# Mutating a minibinder against a DUF4180 protein

The binder covers a largely helical surface on a DUF4180 domain-containing protein from the Terrabacteria group, where hydrophobic side chains lie among charged and polar ones. A minibinder of 65 residues, it meets this surface mainly with its β-strands.

Target sequence: MTTTLETIHDVPVLMCAAEGGRIARESDALDLIGDAGYQGAGWVVVPVERFDEAFFELRTRVAGDIVQKFVQYGVRLAVIGDISRHTEASSSLRDFVRECNRGRQTWFLTDLDELRDRLRG

Starting binder: MNYEIRVVREDDEDAEIILAIIRLDGRQNVLTAEWPYDSDEPEAEVKDPEDEELAELLLEALRSQ

Backbone model:
């Protein structure tokens, strides 16, 4: 699994490549969380291409399970990419995304420029 | 105690799936719960002892509505 440690506005961030294994369950989240801890990153940034459709279907509990692990271990998660086809299909997902984005623990953002803007604190 | 609970709900075959965002003492948490259609009690899986207090807050809030 390919990751790169980067610094954005003095914030260390573990950047995941768009290509790679699927992030589908708690164990996948734990792998990323462990890597972030080892490299000193407080954020893990994951392109939307790394997730299965099930992540964006809240009834599957995949998103809840994964996000909860990041919270449990104190590592913040940013999901980067266009998810409009999912949020247009599900008002509950749209509400979840909006509510997450009001905080600073879990973000669903369109691109890296938006991430850089949010990390400018 | 200051807390805020926001829930989103989605139907599954036998239960309503509830995804909660809980803000307590400046921390944000996410928990899952479910409410089986034929039950008068919601349920939450608590895998981590640290989540037990948050789960109780969520279940109490769900029962109140």
């Amino acid at each position: 699994m390919t990751t790169t440690l980067e610094t954005i506005h003095d914030v260390p961030v573990l950047m995941c490549a768009a290509e790679g294994g699927r992030i589908a369950r708690e164990s996948d989240a734990l792998d990323l969380i462990g890597d972030a801890g080892y490299q000193g990153a407080g954020w893990v940034v994951v392109p939307v291409e790394r997730f299965d459709e099930a992540f964006f279907e809240l009834r599957t509990r995949v998103a809840g399970d994964i996000v909860q692990k990041f919270v449990q271990y104190g590592v913040r998660l940013a999901v980067i990419g266009d998810i409009s086809r999912h949020t247009e299909a599900s008002s509950s997902l749209r509400d979840f995304v909006r509510e997450c984005n009001r905080g600073r623990q879990t973000w669903f953002l369109t691109d890296l420029d938006e991430l850089r803007d949010r990390l400018r604190g | 105690m200051n807390y805020e609970i926001r829930v989103v709900r989605e139907d599954d075959e036998d239960a309503e799936i509830i995804l909660a965002i809980i803000r307590l003492d400046g921390r944000q948490n996410v928990l899952t719960a479910e409410w089986p259609y034929d039950s008068d009690e919601p349920e939450a899986e608590v895998k981590d002892p640290e989540d037990e207090e948050l789960a109780e807050l969520l279940l109490e809030a769900l029962r109140s509505q």

All structures and effects on binding here are computed, so treat them as plausible estimates rather than measurements. Each round mutates the incumbent, the best binder so far.

## Round 1: D12E + E34K

Would D12E + E34K be a step backward for this binder?

Prediction: Yes, binding worsens greatly. Binder loop residue D12 forms a salt bridge with target R59, which the longer glutamate hardly contacts. On strand 3, E34K replaces a salt bridge to target R61 with two neighboring positive charges. Binder E10 also loses its hydrogen bonds to the target backbone. Either mutation could contribute, and the starting design stays.

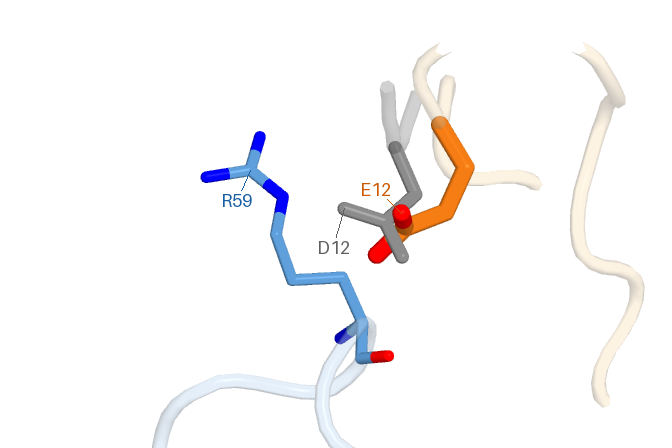
D12E beside target R59, with the old side chain gray, the new one orange and target residues blue. These views use one predicted model apiece and draw its polar contacts as dashes; the text goes by what most predictions agree on, which may be fewer bonds.

## Round 2: D12G + L19Q + N29H + A61Y

Is this set of mutations harmful or helpful?

Prediction: Harmful, apparently. Glycine gives up the salt bridge to target R59. On strand 2, L19Q sets a polar amide against target L58 and F96, probably a poor match for these hydrophobic residues. Binder H29 touches target V71 as asparagine does, and Y61, in the binder's helix, makes no lasting contact. None is kept.

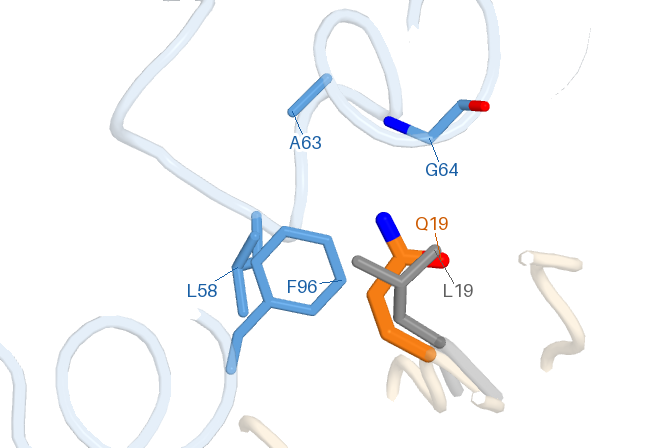
L19Q with target L58, A63, G64 and F96.

## Round 3: I17W + D51T

How does I17W + D51T alter the interaction between binder and target?

Prediction: The interaction is greatly diminished. In the incumbent, I17 on strand 2 rests against target R59, while helix residue D51 grazes target Q68. The variant cannot be placed reliably, so its contacts are unknown. Tryptophan may be too bulky, though D51T could also matter. Both are dropped.

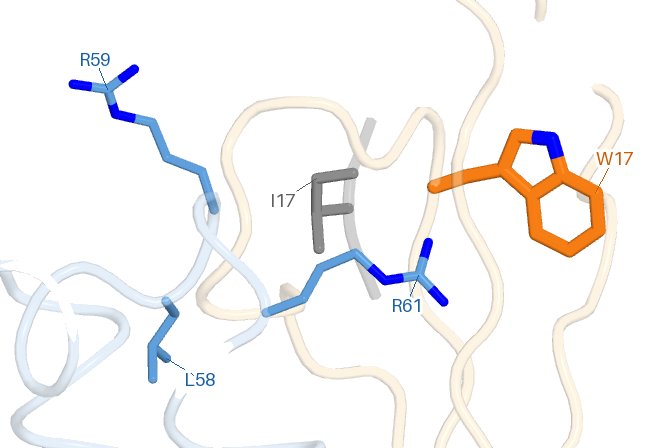
I17W laid onto the earlier design's pose, near target L58, R59 and R61.

## Round 4: R9Q + E34D

Would R9Q + E34D set this binder back?

Prediction: Yes, binding worsens sharply. On strand 1, Q9 gains a backbone hydrogen bond to target S92, and binder D34 still pairs with target R61, so the local contacts do not explain the result. Binder E10 loses its hydrogen bonds to the backbone of target L58 and R59, perhaps reflecting a shifted fit. The incumbent stands.

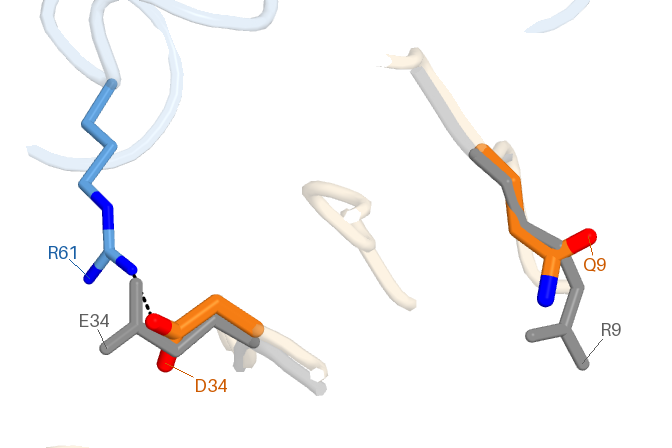
The E34D + R9Q variant near target R61.

## Round 5: E10D + L19I + V30Y + E45D

Do these mutations harm or help?

Prediction: They help, apparently. On strand 3, V30 touches only target V67. Tyrosine also reaches target Q68, V71, F96 and C100, hydrogen bonding to T106 and, through its backbone, to Q68. On strand 4, D45 gains a salt bridge to target R61, although it sits near the negative D65 of the target.

Binder D10 keeps the hydrogen bond to the backbone of target R59, and I19 still covers target L58 and F96. The ring's fuller coverage of a hydrophobic patch is a plausible cause, but no mutation is tested alone. All four enter the new incumbent.

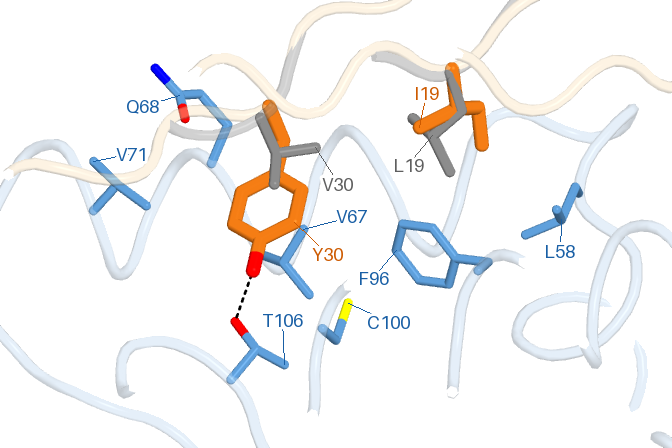
V30Y + L19I with target L58, V67, Q68, V71, F96, C100 and T106.

## Round 6: I21Y

What does I21Y do to the interaction?

Prediction: The interaction is severely weakened. I21, on strand 2, lies against target F96 and E99. With tyrosine, no dependable binding arrangement emerges, suggesting that this spot cannot accommodate a large ring with a polar tip. Isoleucine stays.

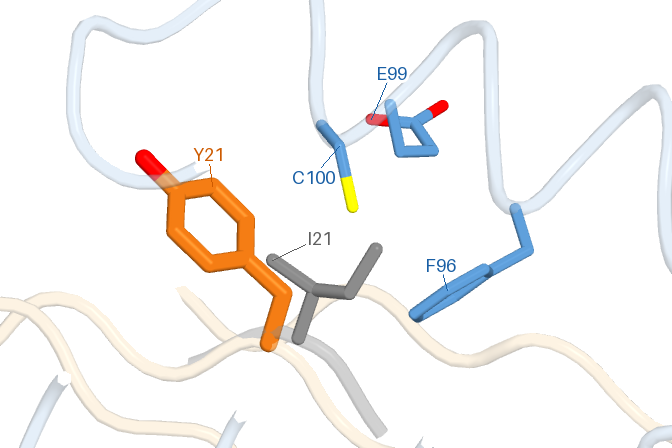
I21Y with target F96, E99 and C100.

## Round 7: R6L + R23E

Would R6L + R23E be a step backward?

Prediction: Yes, binding worsens. On strand 1, leucine preserves the contact with target E99. On strand 2, R23 donates a hydrogen bond to that residue's backbone, whereas E23 has no stable partner. Glutamate cannot donate this bond and may be repelled by E99, though R6L is not cleared. Neither is kept.

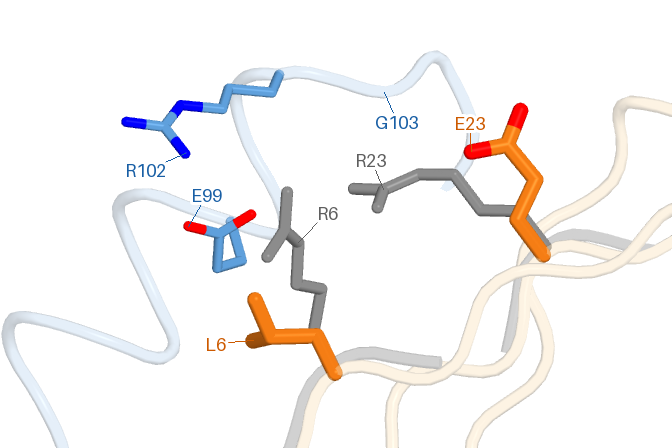
R6L + R23E with target E99, R102 and G103.

## Round 8: D11I + Y30F

Is D11I + Y30F harmful or helpful?

Prediction: Neither, apparently. Position 11 on strand 1 only brushes target R59 with either side chain. Binder F30 loses the hydrogen bond to target T106 but still covers V67, V71, F96 and C100, suggesting that the ring matters more than its hydroxyl. The incumbent keeps D11 and Y30.

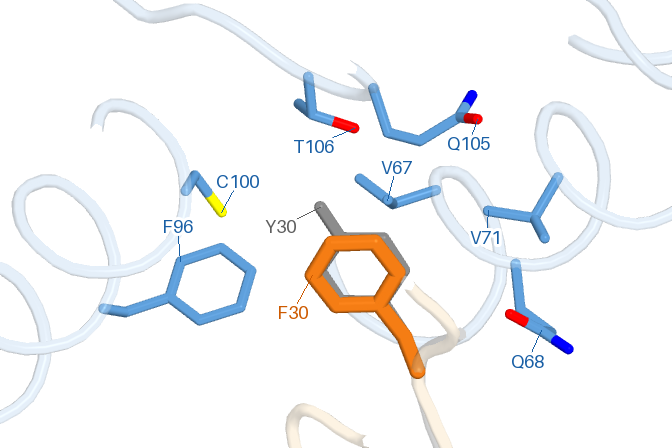
Y30F with target V67, V71, F96, C100 and T106.

## Round 9: V8I

How does V8I alter the interaction?

Prediction: It leaves the interaction essentially unaltered. V8, on strand 1, sits against target S92, D95 and F96. Isoleucine keeps these neighbors and reaches target E99, while binder Y30 loses its packing against target Q68. Either branched hydrophobic side chain seems to fit, and valine remains.

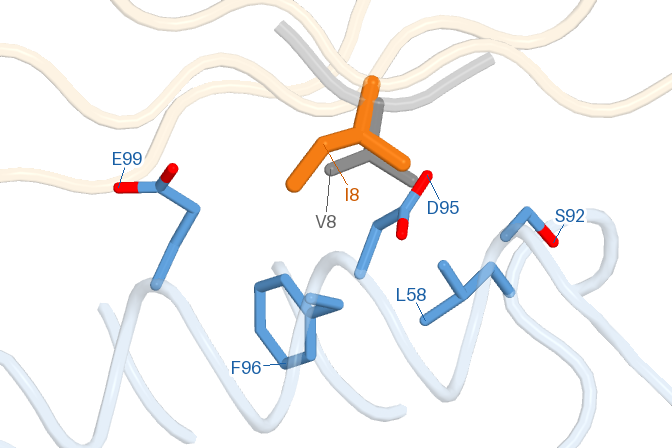
V8I with target L58, S92, D95, F96 and E99.

## Round 10: Y30F + D51A

Would Y30F + D51A be a step backward for this binder?

Prediction: Yes, binding worsens greatly. The variant has no trustworthy placement. In the incumbent, helix residue D51 hydrogen bonds to target Q68 and Q72, which alanine's side chain cannot do. Since Y30F is tolerated in round 8, suspicion falls on D51A or on removing both polar groups together. Both mutations are discarded.

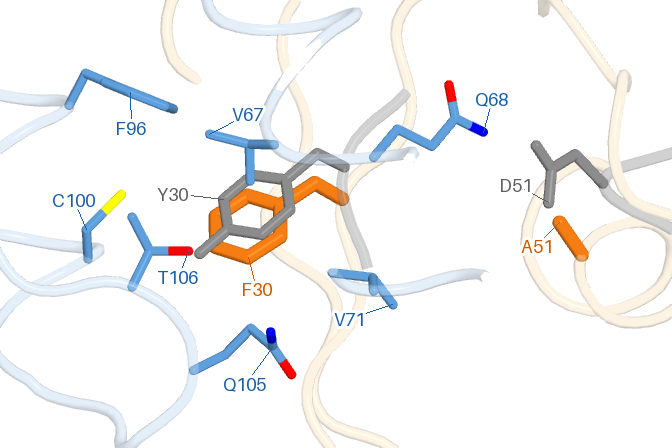
The Y30F + D51A variant with target V67, Q68, V71, F96 and T106.

## Round 11: E34Q + E50N

Does E34Q + E50N harm or help?

Prediction: It appears very harmful. Neutral glutamine cannot sustain the salt bridge between binder E34 and target R61, while helix residue E50 only skims target Q72 to begin with. The lost charge pair is a reasonable suspect, but the variant's position is too uncertain to tell. The incumbent holds.

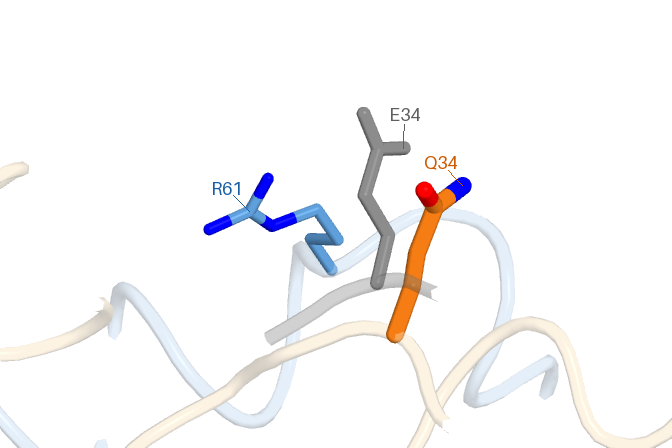
E34Q beside target R61.

## Round 12: L31I

How does L31I change the interaction?

Prediction: The interaction is enhanced. L31, on strand 3, has no persistent target contact, and isoleucine merely grazes target Q68. The gains lie elsewhere: binder D10 meets target L58 and hydrogen bonds to S92, and binder D48 settles against target Q72. A β-branched residue may steady the strand and so help indirectly. L31I is carried forward.

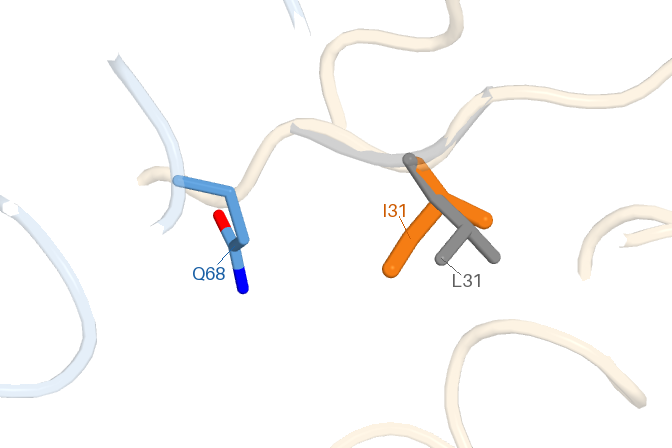
L31I beside target Q68.

## Round 13: N29H

Would N29H set the binder back?

Prediction: Yes, binding worsens. N29, on strand 3, hydrogen bonds to target Q68, whereas histidine leans on target V71. Binder D10 also loses its bond to target S92. These losses seem to outweigh a salt bridge gained between binder R23 and target E99. The incumbent is unchanged.

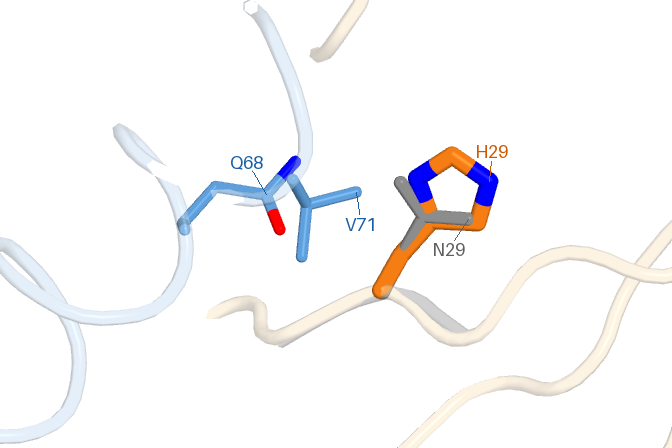
N29H with target Q68 and V71.

## Round 14: V8Q + I21N + R27N + E50F

Is this combination harmful or helpful?

Prediction: Very harmful, apparently. In the incumbent, V8 and I21 both touch target F96, R27 hydrogen bonds to the backbone of target V71, and E50 rests on target Q72. The variant yields no credible complex. Placing polar amides around F96 probably costs hydrophobic packing, though the blame cannot be apportioned. None is retained.

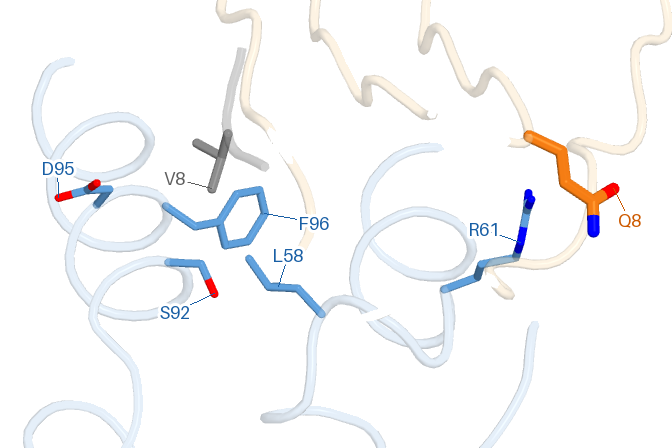
V8Q laid onto the earlier design's pose, near target L58, R61, S92, D95 and F96.

## Round 15: N29H + T32I

How does N29H + T32I alter the interaction?

Prediction: The interaction is strengthened. On strand 3, T32 touches only target R61. Isoleucine, also β-branched but larger and nonpolar, extends to target G64, D65 and Q68. Binder H29 gives up the hydrogen bond to Q68, while binder E4 and R23 gain salt bridges to target R102 and E99, respectively. Because N29H alone hurts this same incumbent, T32I likely supplies the gain through broader packing. Both are carried forward.

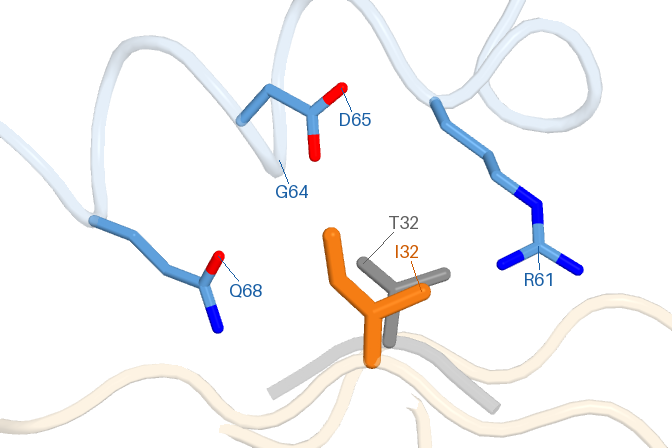
T32I with target R61, G64, D65 and Q68.

## Round 16: I21L + Q28A

Would I21L + Q28A be a step backward?

Prediction: Yes, a large one. Binder L21 keeps contact with target E99 but loses F96, while position 28 on strand 3 still touches target Q105 as alanine. Leucine matches isoleucine in size, so the branching at position 21 may matter, although Q28A could share the blame. Neither is adopted.

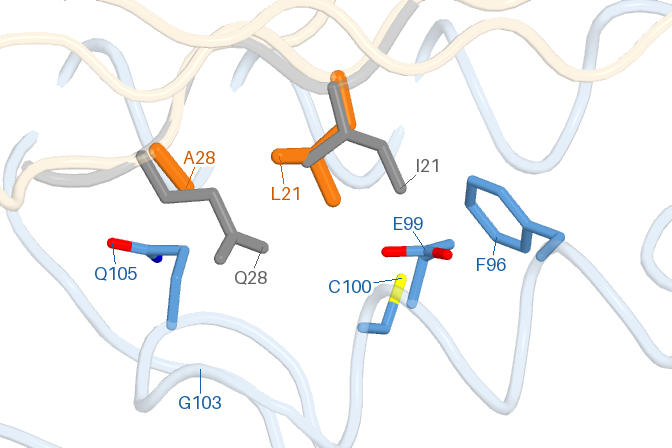
Q28A + I21L with target F96, E99, C100, G103 and Q105.

## The resulting design

The best design comes from round 15 and carries E10D + L19I + N29H + V30Y + L31I + T32I + E45D. It is predicted to bind far better than the starting binder.

Final sequence: MNYEIRVVRDDDEDAEIIIAIIRLDGRQHYIIAEWPYDSDEPEADVKDPEDEELAELLLEALRSQ

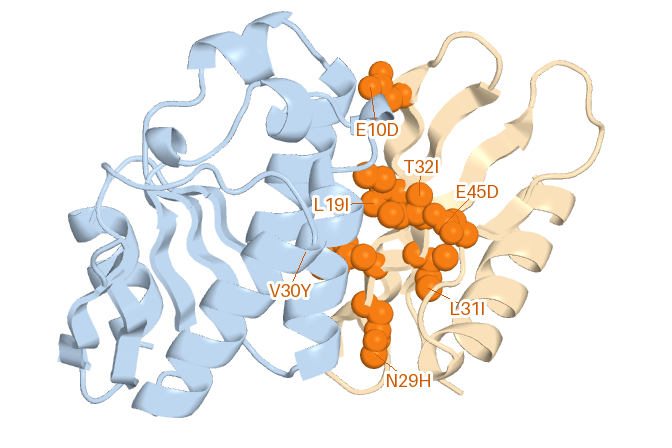
The whole final complex, with the target pale blue, the binder pale orange and side chains that differ from the start as orange spheres.

## What this target wants from a binder

The predictions favor a hydrophobic center around target F96: valine or isoleucine at binder position 8, isoleucine at 19 and 21, and an aromatic ring at 30 that also covers target V67, V71 and C100. Isoleucine is favored at binder position 32, for direct packing, and at 31, probably for indirect support.

Around this center, they favor complementary charges and hydrogen bonds. Binder E34 and D45 pair with target R61, D10 and D12 meet target R59, R23 engages target E99, and D48 bonds to target Q72. Aspartate at binder position 51 also seems worth keeping.

The modelled results argue against tyrosine at binder position 21 and against N29H on its own. More tentatively, because the mutations come in groups, they discourage other replacements of I21, polar residues at 8 or 19, tryptophan at 17, an acid at 23, and shortening, neutralizing or reversing the charge of E34.